# Substitutions in a minibinder against a fungal CN hydrolase domain

The starting design was a 67-residue minibinder of four helices, set against a CN hydrolase domain-containing protein from Ascomycota.

Target: MVIAAVGQLCSTASMTANLAQCQTLVRKAVAAGVKALFLPEASDYIGSSTAETISLARSVQDSEFVLGLQKEAQQANIHINVGIHEPAQGGRVKNTLVWINEKGDITQRYQKVHLFDVDIKGGPMLKESASVEKGMEILRPFATPVGRVGLSICFDLRFPEVSLALKRQNAEIITYPSAFTVPTGNAHWEALLRARAIETQSYVIAAAQAGPHNEKRRSYGHSMIVNPWGEVVANLGDEYREPQIATAEIDLDLLAKIRKEIPLLRRTDIYPEV

Starting binder: SDPYLDLFEKELEEIYRDNPDASEEEIIDMVLDAFGFITMFAEDDPEASRRLKALLRRILRRVKARS

Backbone model:
């Protein structure tokens, strides 16, 4: 069995400060024998406005945060999964999750497919899509030392079609790196994560931002690992004052046993395959 | 009813109960902070920001009337 970790941090607008938090998480992961460290959505920075979020975006070649984590992965001989921003067309940003292998190479990129666009009755239209470019595909799951990983991000969690498509393509681990609000975190976070693990019979690994990022932004935390039976095997609570990890041993034999003994056969003759 | 309206109202009730000395504007700012990753999409649009605050004021006043 191999060890995975979720990292929990409180990102600010400073890539330098956020890299330092992630370097602490890498050191903790190395000390715990971790093979893959999973870091939250927007680990590179969280700004206080959409204008600041757009202005701070850097390509992966020019991001001190990304370049620093590539070096950390190489030096530590571990894999790092991390959420970042990238520049997009039309003065927007991409919400991207990258996989950095143990050689420090970026081998996978996933762009968040589901954005928060809502028309609040009696209030304004709120449109993440005005500043964020949406992704256009579900990334095929890929082999890693901890198992076959399928990537998804935050708001994707609300759409089971994503996790089912990843499971159909043989994902064993599904990610939900996030920055959930406190009220929606209290209402939905654990319930959704456990449901996704149960319905796909997969490990769920959900690294979360926690605490007050600035005067205007706060995240729920509660980074979690859920096993294929739906048990929460790691939970960091709302800790944010120091970056923290939680670990779990990934038992792919347990996963295979559950899938064999309780086969969840889809009736795609009745509803669409995803 | 609109599920985000319900979440705003529940959060406003909790903050109002827990902050008896806070002004209306302070309570609204606390709610905006709690939902910051949702409300941020109105911040660079003065009309959307004004409408969001007006909505929160209306909800808060209903909450106060029930207290």
């Amino acid at each position: 069995m191999v060890i995975a970790a979720v990292g929990q941090l409180c990102s600010t607008a400073s890539m330098t400060a956020n890299l330092a938090q992630c370097q602490t998480l890498v050191r903790k992961a190395v000390a715990a024998g971790v093979k893959a460290l999973f870091l939250p959505e927007a680990s590179d920075y969280i700004g206080s406005s959409t204008a600041e979020t757009i202005s701070l975006a850097r390509s992966v070649q020019d991001s001190e945060f990304v370049l620093g984590l590539q070096k950390e992965a190489q030096q530590a001989n571990i894999h790092i999964n991390v959420g970042i921003h990238e520049p997009a067309q039309g003065g927007r940003v991409k919400n991207t999750l990258v996989w950095i292998n143990e050689k420090g190479d970026i081998t996978q990129r996933y762009q968040k497919v589901h954005l928060f666009d809502v028309d609040i009755k009696g209030g304004p239209m709120l449109k993440e899509s005005a500043s964020v470019e949406k992704g256009m595909e579900i990334l095929r799951p890929f082999a890693t030392p901890v198992g076959r990983v399928g990537l998804s991000i935050c708001f994707d969690l609300r759409f089971p079609e994503v996790s089912l498509a990843l499971k159909r393509q043989n994902a064993e681990i599904i990610t939900y790196p996030s920055a959930f609000t406190v009220p929606t975190g209290n209402a939905h976070w654990e319930a959704l994560l456990r449901a996704r693990a149960i319905e796909t019979q997969s490990y769920v690994i959900a690294a979360a931002q926690a605490g007050p990022h600035n005067e205007k932004r706060r995240s729920y935390g509660h980074s979690m690992i859920v096993n294929p039976w739906g048990e929460v095997v790691a939970n960091l609570g709302d800790e944010y004052r120091e970056p923290q990890i939680a670990t779990a041993e990934i038992d792919l034999d347990l996963l295979a046993k559950i899938r064999k003994e309780i086969p969840l056969l889809r009736r795609t003759d009745i509803y669409p395959e995803v | 009813s609109d599920p985000y309206l319900d979440l705003f109202e529940k959060e406003l009730e909790e903050i109002y109960r827990d902050n008896p000395d806070a002004s209306e504007e302070e309570i609204i700012d606390m709610v905006l902070d709690a939902f910051g990753f949702i409300t941020m999409f109105a911040e660079d649009d003065p009309e959307a920001s004004r409408r969001l605050k007006a909505l929160l004021r209306r909800i808060l006043r209903r909450v106060k009337a029930r207290s």

Binder helix 3 sat centrally, with Ile38 and Phe41 against target Phe116 and Phe37 reaching toward target Ala179. Helices 1 and 4 flanked the target stretch from Val118 to Pro124, while binder Asp33, in helix 2, formed a salt bridge with target Arg218.

All structures and outcomes here were computed, and none was confirmed experimentally. Each mutant was built on and compared with the reference, the best design up to that point.

## 1. Ile38Trp

With Ile38Trp introduced, predicted affinity held steady. Tryptophan kept isoleucine's contacts with target Phe116 and Thr181 and added Thr184, suggesting that this site tolerated bulk without rewarding it. The starting design remained the reference.

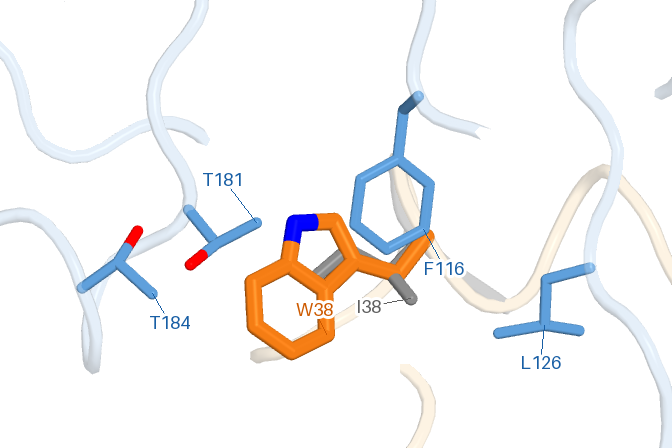
Ile38Trp near target Phe116 and Thr181, with the old side chain gray, the new one orange and target residues blue. Each close-up shows one of several predicted models, with close polar atoms joined by dashes; a bond that most other predictions lack is treated as absent in the text.

## 2. Gly36Gln + Ile38Pro + Glu43Gln

Gly36Gln + Ile38Pro + Glu43Gln pushed predicted binding downward, and the complex could not be modelled reliably. Proline may have distorted helix 3, and glutamine could not reproduce Glu43's salt bridge with target Arg217, but neither effect was isolated.

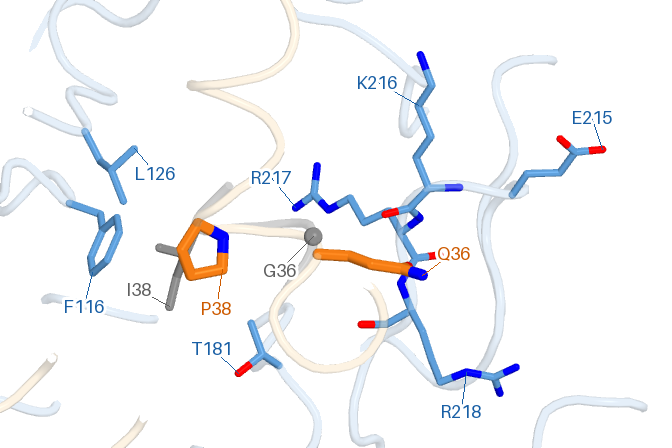
Gly36Gln and Ile38Pro near target Phe116, Thr181 and Arg217.

## 3. Phe35Met + Phe37Asn

When Phe35Met + Phe37Asn was made, the binder was predicted to bind about equally well. Methionine preserved the contact with target Pro183. Asparagine traded the ring's extensive packing for hydrogen bonds to the backbones of target Ala179 and Arg218 and to Arg217 and Ser219. These may have offset the losses, which included binder Glu43's salt bridge. The reference stood.

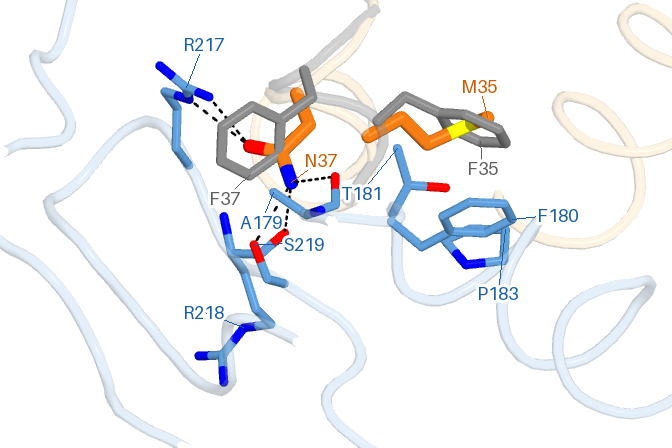
Phe35Met and Phe37Asn near target Ala179, Pro183 and Arg217 to Ser219.

## 4. Asp44Glu + Arg58His

With Asp44Glu + Arg58His, predicted affinity fell. Asp44 had hydrogen-bonded to target Thr50, and Arg58 to the backbone of target Gly122. Changing their reach could have broken either bond, though the mutant's placement was too uncertain to tell.

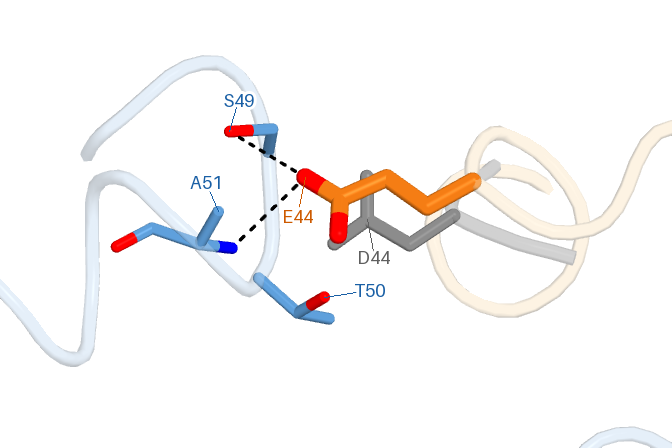
Asp44Glu beside target Ser49, Thr50 and Ala51.

## 5. Phe37Tyr + Leu52Lys + Arg58His

Phe37Tyr + Leu52Lys + Arg58His drove predicted binding sharply downward. The substitutions added a hydroxyl to a closely surrounded ring, put a charge where leucine had touched target Pro124, and again shortened residue 58. No dependable arrangement emerged to show which mattered.

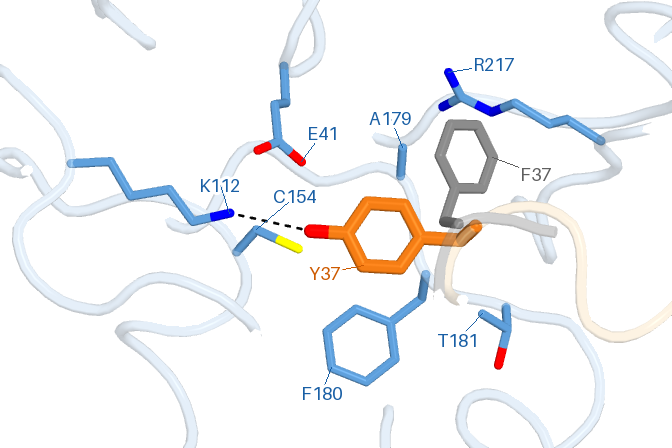
Phe37Tyr near target Glu41, Lys112, Cys154 and Ala179.

## 6. Leu5Gln + Asp33Glu

When Leu5Gln + Asp33Glu was made, the binder was predicted to bind better. In helix 1, Gln5 exchanged leucine's contact with target Ile120 for a hydrogen bond to the Lys121 backbone. Glu33, one methylene longer than aspartate, kept the salt bridge with target Arg218, lay along Lys216 to Arg218, and gained a backbone-to-backbone hydrogen bond with Arg218.

Binder Ala34 also bonded to the target Val182 backbone, and binder Phe37 shifted toward target Phe116 and Glu128. Either substitution could have driven the gain, and both entered the reference.

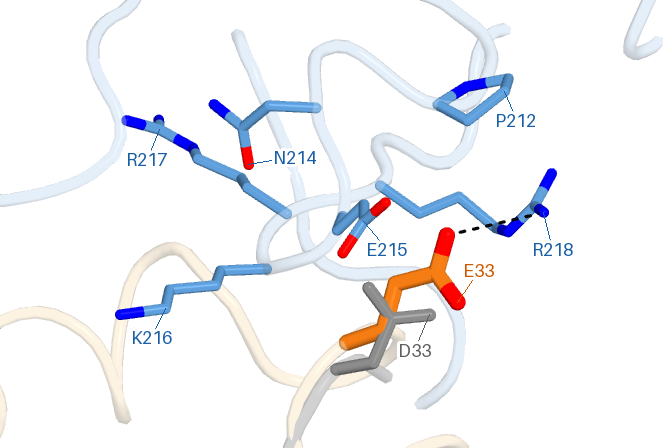
Asp33Glu beside target Lys216, Arg217 and Arg218.

## 7. Ile38Leu + Thr39Asn + Met40His

With Ile38Leu + Thr39Asn + Met40His in helix 3, predicted affinity rose. Leu38 kept target Phe116 but exchanged Thr181 for Ile120 and Leu126, more hydrophobic partners that plausibly suited it. Asn39 grazed target Lys216, where threonine had made no lasting contact. His40 retained target Ser49 and Thr50 while leaving Arg217. The three shared the credit and were carried forward.

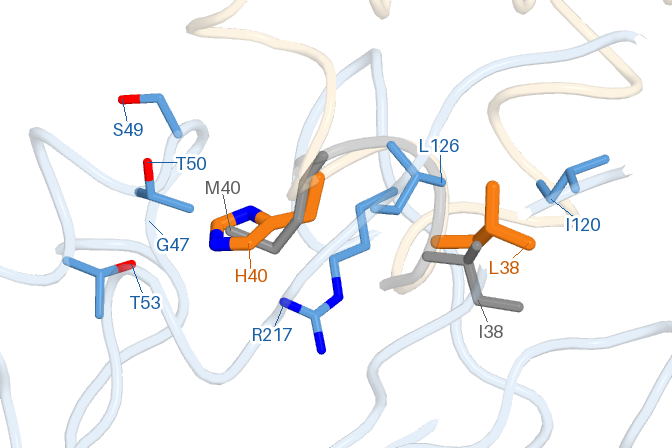
Ile38Leu and Met40His near target Ser49, Thr50, Ile120 and Leu126.

## 8. Glu33Asp + Arg51Glu

Glu33Asp + Arg51Glu pushed predicted binding far downward. Aspartate kept only the salt bridge with target Arg218, losing the packing and backbone bond. In helix 4, Glu51 still touched target Pro124 but lost arginine's hydrogen bond to the Gly123 backbone. Either the shortening or the charge reversal could have been responsible.

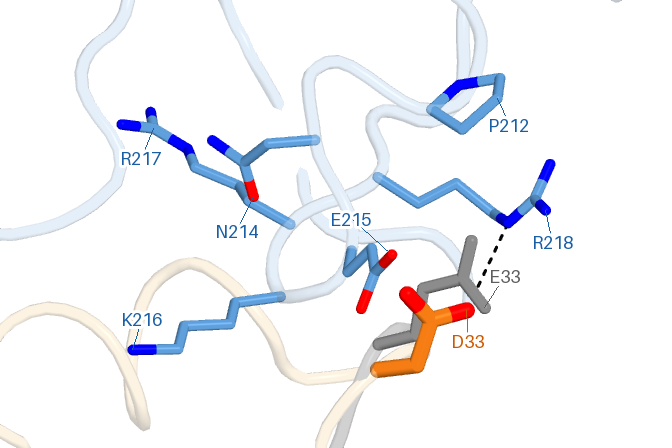
Glu33Asp beside target Lys216, Arg217 and Arg218.

## 9. Glu33Asp + His40Met

When Glu33Asp + His40Met restored two starting residues, the binder was predicted to bind far worse. This time Asp33 kept both the salt bridge and the backbone bond with target Arg218, and bonded to the Arg217 backbone, but stopped packing against Lys216 and Arg217. Met40 lost target Thr50. Two steep declines with Asp33 suggested that glutamate's length mattered, although aspartate was never tested alone.

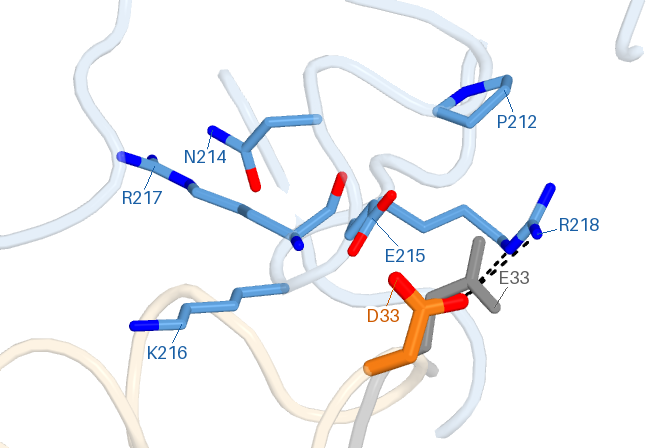
Glu33Asp near target Glu215 to Arg218.

## 10. Arg51Gln

With Arg51Gln, predicted affinity barely changed. Glutamine lost the hydrogen bond and packing with target Gly123 but still touched Pro124. Neither that bond nor the positive charge appeared essential. The reference retained arginine.

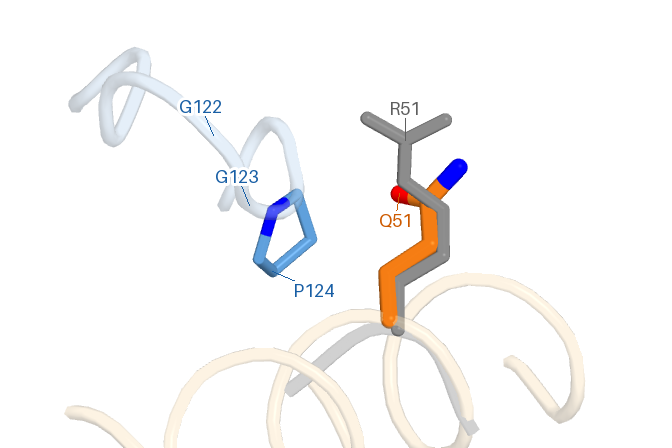
Arg51Gln beside target Gly122, Gly123 and Pro124.

## 11. Phe41Leu

Phe41Leu pushed predicted binding upward. Leucine kept the ring's contacts with target Phe116, Lys127 and Glu128 and exchanged Thr50 for Leu126. Binder Asn39 gained a hydrogen bond to the target Lys216 backbone and binder Phe37 regained target Glu128, although binder Leu38 lost target Ile120. The smaller side chain may have let helix 3 settle more comfortably. This mutant became the reference.

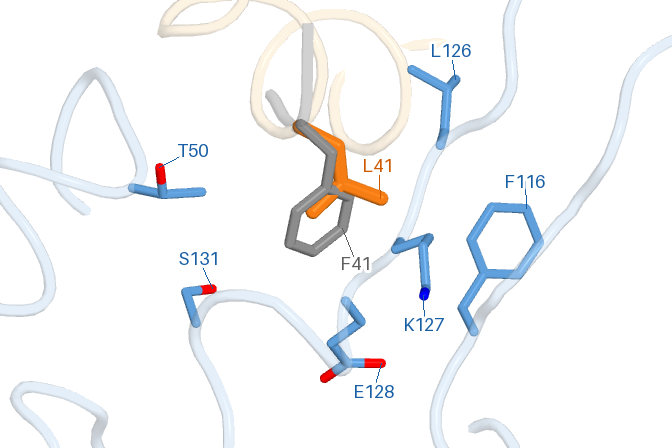
Phe41Leu among target Phe116, Leu126, Lys127 and Glu128.

## 12. Phe35Gln + Phe37Leu

When Phe35Gln + Phe37Leu was made, the binder was predicted to bind far worse. Gln35, in the loop before helix 3, only brushed target Pro183, against which the ring had rested. Leu37 kept target Phe116 but exchanged Glu128 for Arg217, and binder Glu33 lost target Lys216 and Arg217. Since both rings had been dispensable in mutant 3, on an earlier reference, the replacements or their setting probably mattered more than aromaticity itself.

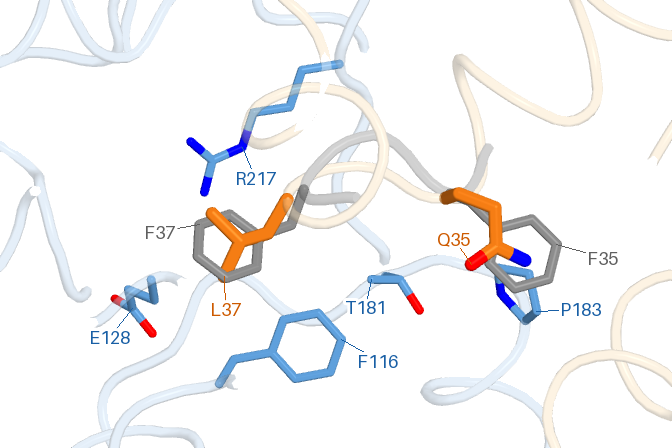
Phe35Gln and Phe37Leu near target Phe116, Glu128 and Pro183.

## 13. Leu41Val

With Leu41Val, predicted affinity fell. Valine touched target Leu126 and Lys127 but no longer reached Phe116 or Glu128. Alongside mutant 11, this suggested an optimum size, with phenylalanine too bulky and valine too short.

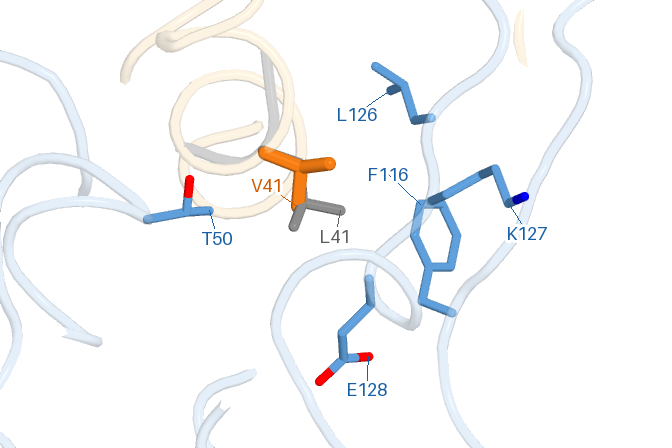
Leu41Val among target Phe116, Leu126, Lys127 and Glu128.

## 14. Glu33Ala + His40Arg + Ala48Ser

Glu33Ala + His40Arg + Ala48Ser moved predicted binding downward. Alanine kept the backbone bond with target Arg218 but lost the salt bridge. Arg40 replaced histidine's hydrogen bond to the target Gly47 backbone with one to Thr53, and brought its positive charge close to target Arg217. Residue 48 remained peripheral. Lost attraction and added repulsion were both plausible causes.

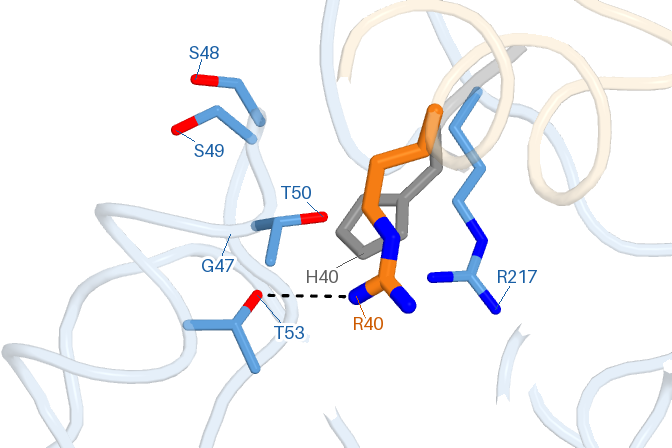
His40Arg near target Gly47, Ser49, Thr53 and Arg217.

## 15. Phe37Glu

When Phe37Glu was made, the binder was predicted to bind worse. Glutamate still touched target Phe116 but placed a carboxylate near target Glu128, against which the neutral ring had packed. Repulsion between like charges was the likely cost.

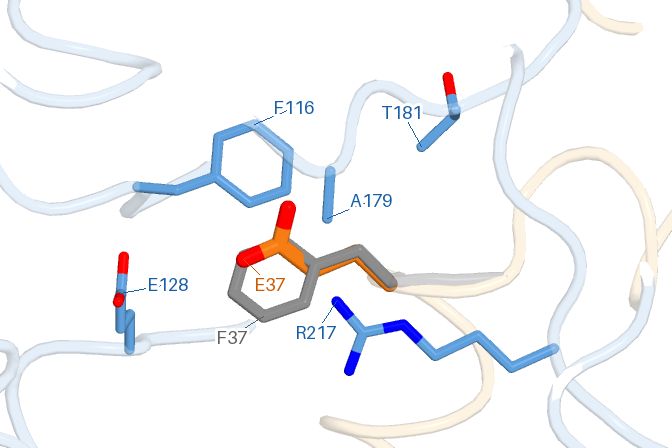
Phe37Glu near target Phe116 and Glu128.

## 16. Arg51Gln

With Arg51Gln introduced into the reference carrying Leu41, predicted affinity held steady. Glutamine packed against target Gly123 and Pro124 without arginine's backbone hydrogen bond, which again seemed to contribute little. The reference was unchanged.

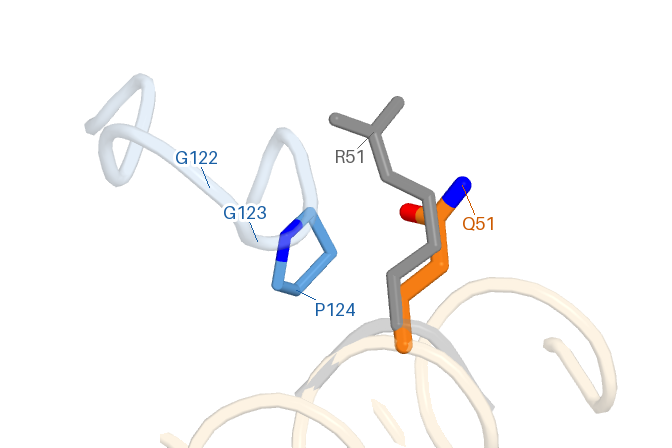
Arg51Gln near target Gly122, Gly123 and Pro124.

## The final design and what the target favors

The best design was mutant 11, which combined Leu5Gln + Asp33Glu + Ile38Leu + Thr39Asn + Met40His + Phe41Leu. It was predicted to bind far better than the starting design, with a confidently modelled interface.

Final binder: SDPYQDLFEKELEEIYRDNPDASEEEIIDMVLEAFGFLNHLAEDDPEASRRLKALLRRILRRVKARS

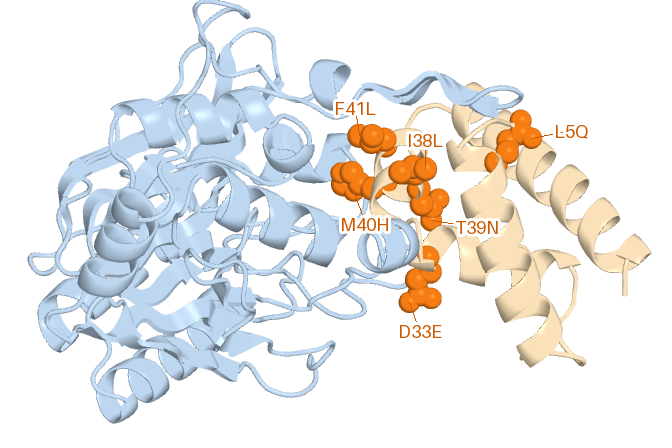
The final complex, with the target pale blue, the binder pale orange and side chains that differ from the start as orange spheres.

The predictions favored a hydrophobic center on target Phe116 and Leu126. The clearest preference was for leucine at binder position 41, over both phenylalanine and valine. Beside it, Leu38 and Phe37 completed the packing on target Phe116, while binder Phe35 covered target Pro183.

Around this center, the favored designs placed a long acidic residue, Glu33, along the target's basic Lys216 to Arg218 loop, and used Gln5, Asn39 and His40 to hydrogen-bond to the target backbone. These preferences were less certain, because each residue arrived with other substitutions. Binder Asp44 and Arg58 supplied further hydrogen bonds and were replaced only in mutants that fared worse, whereas position 51 accepted arginine or glutamine.

The predictions argued most directly against shortening binder residue 41 to valine or placing an acid at 37, beside target Glu128. Combined substitutions also cautioned against shortening residue 33, putting proline in helix 3, removing nonpolar cover from target Pro183, and placing a positive charge at binder position 40, near target Arg217.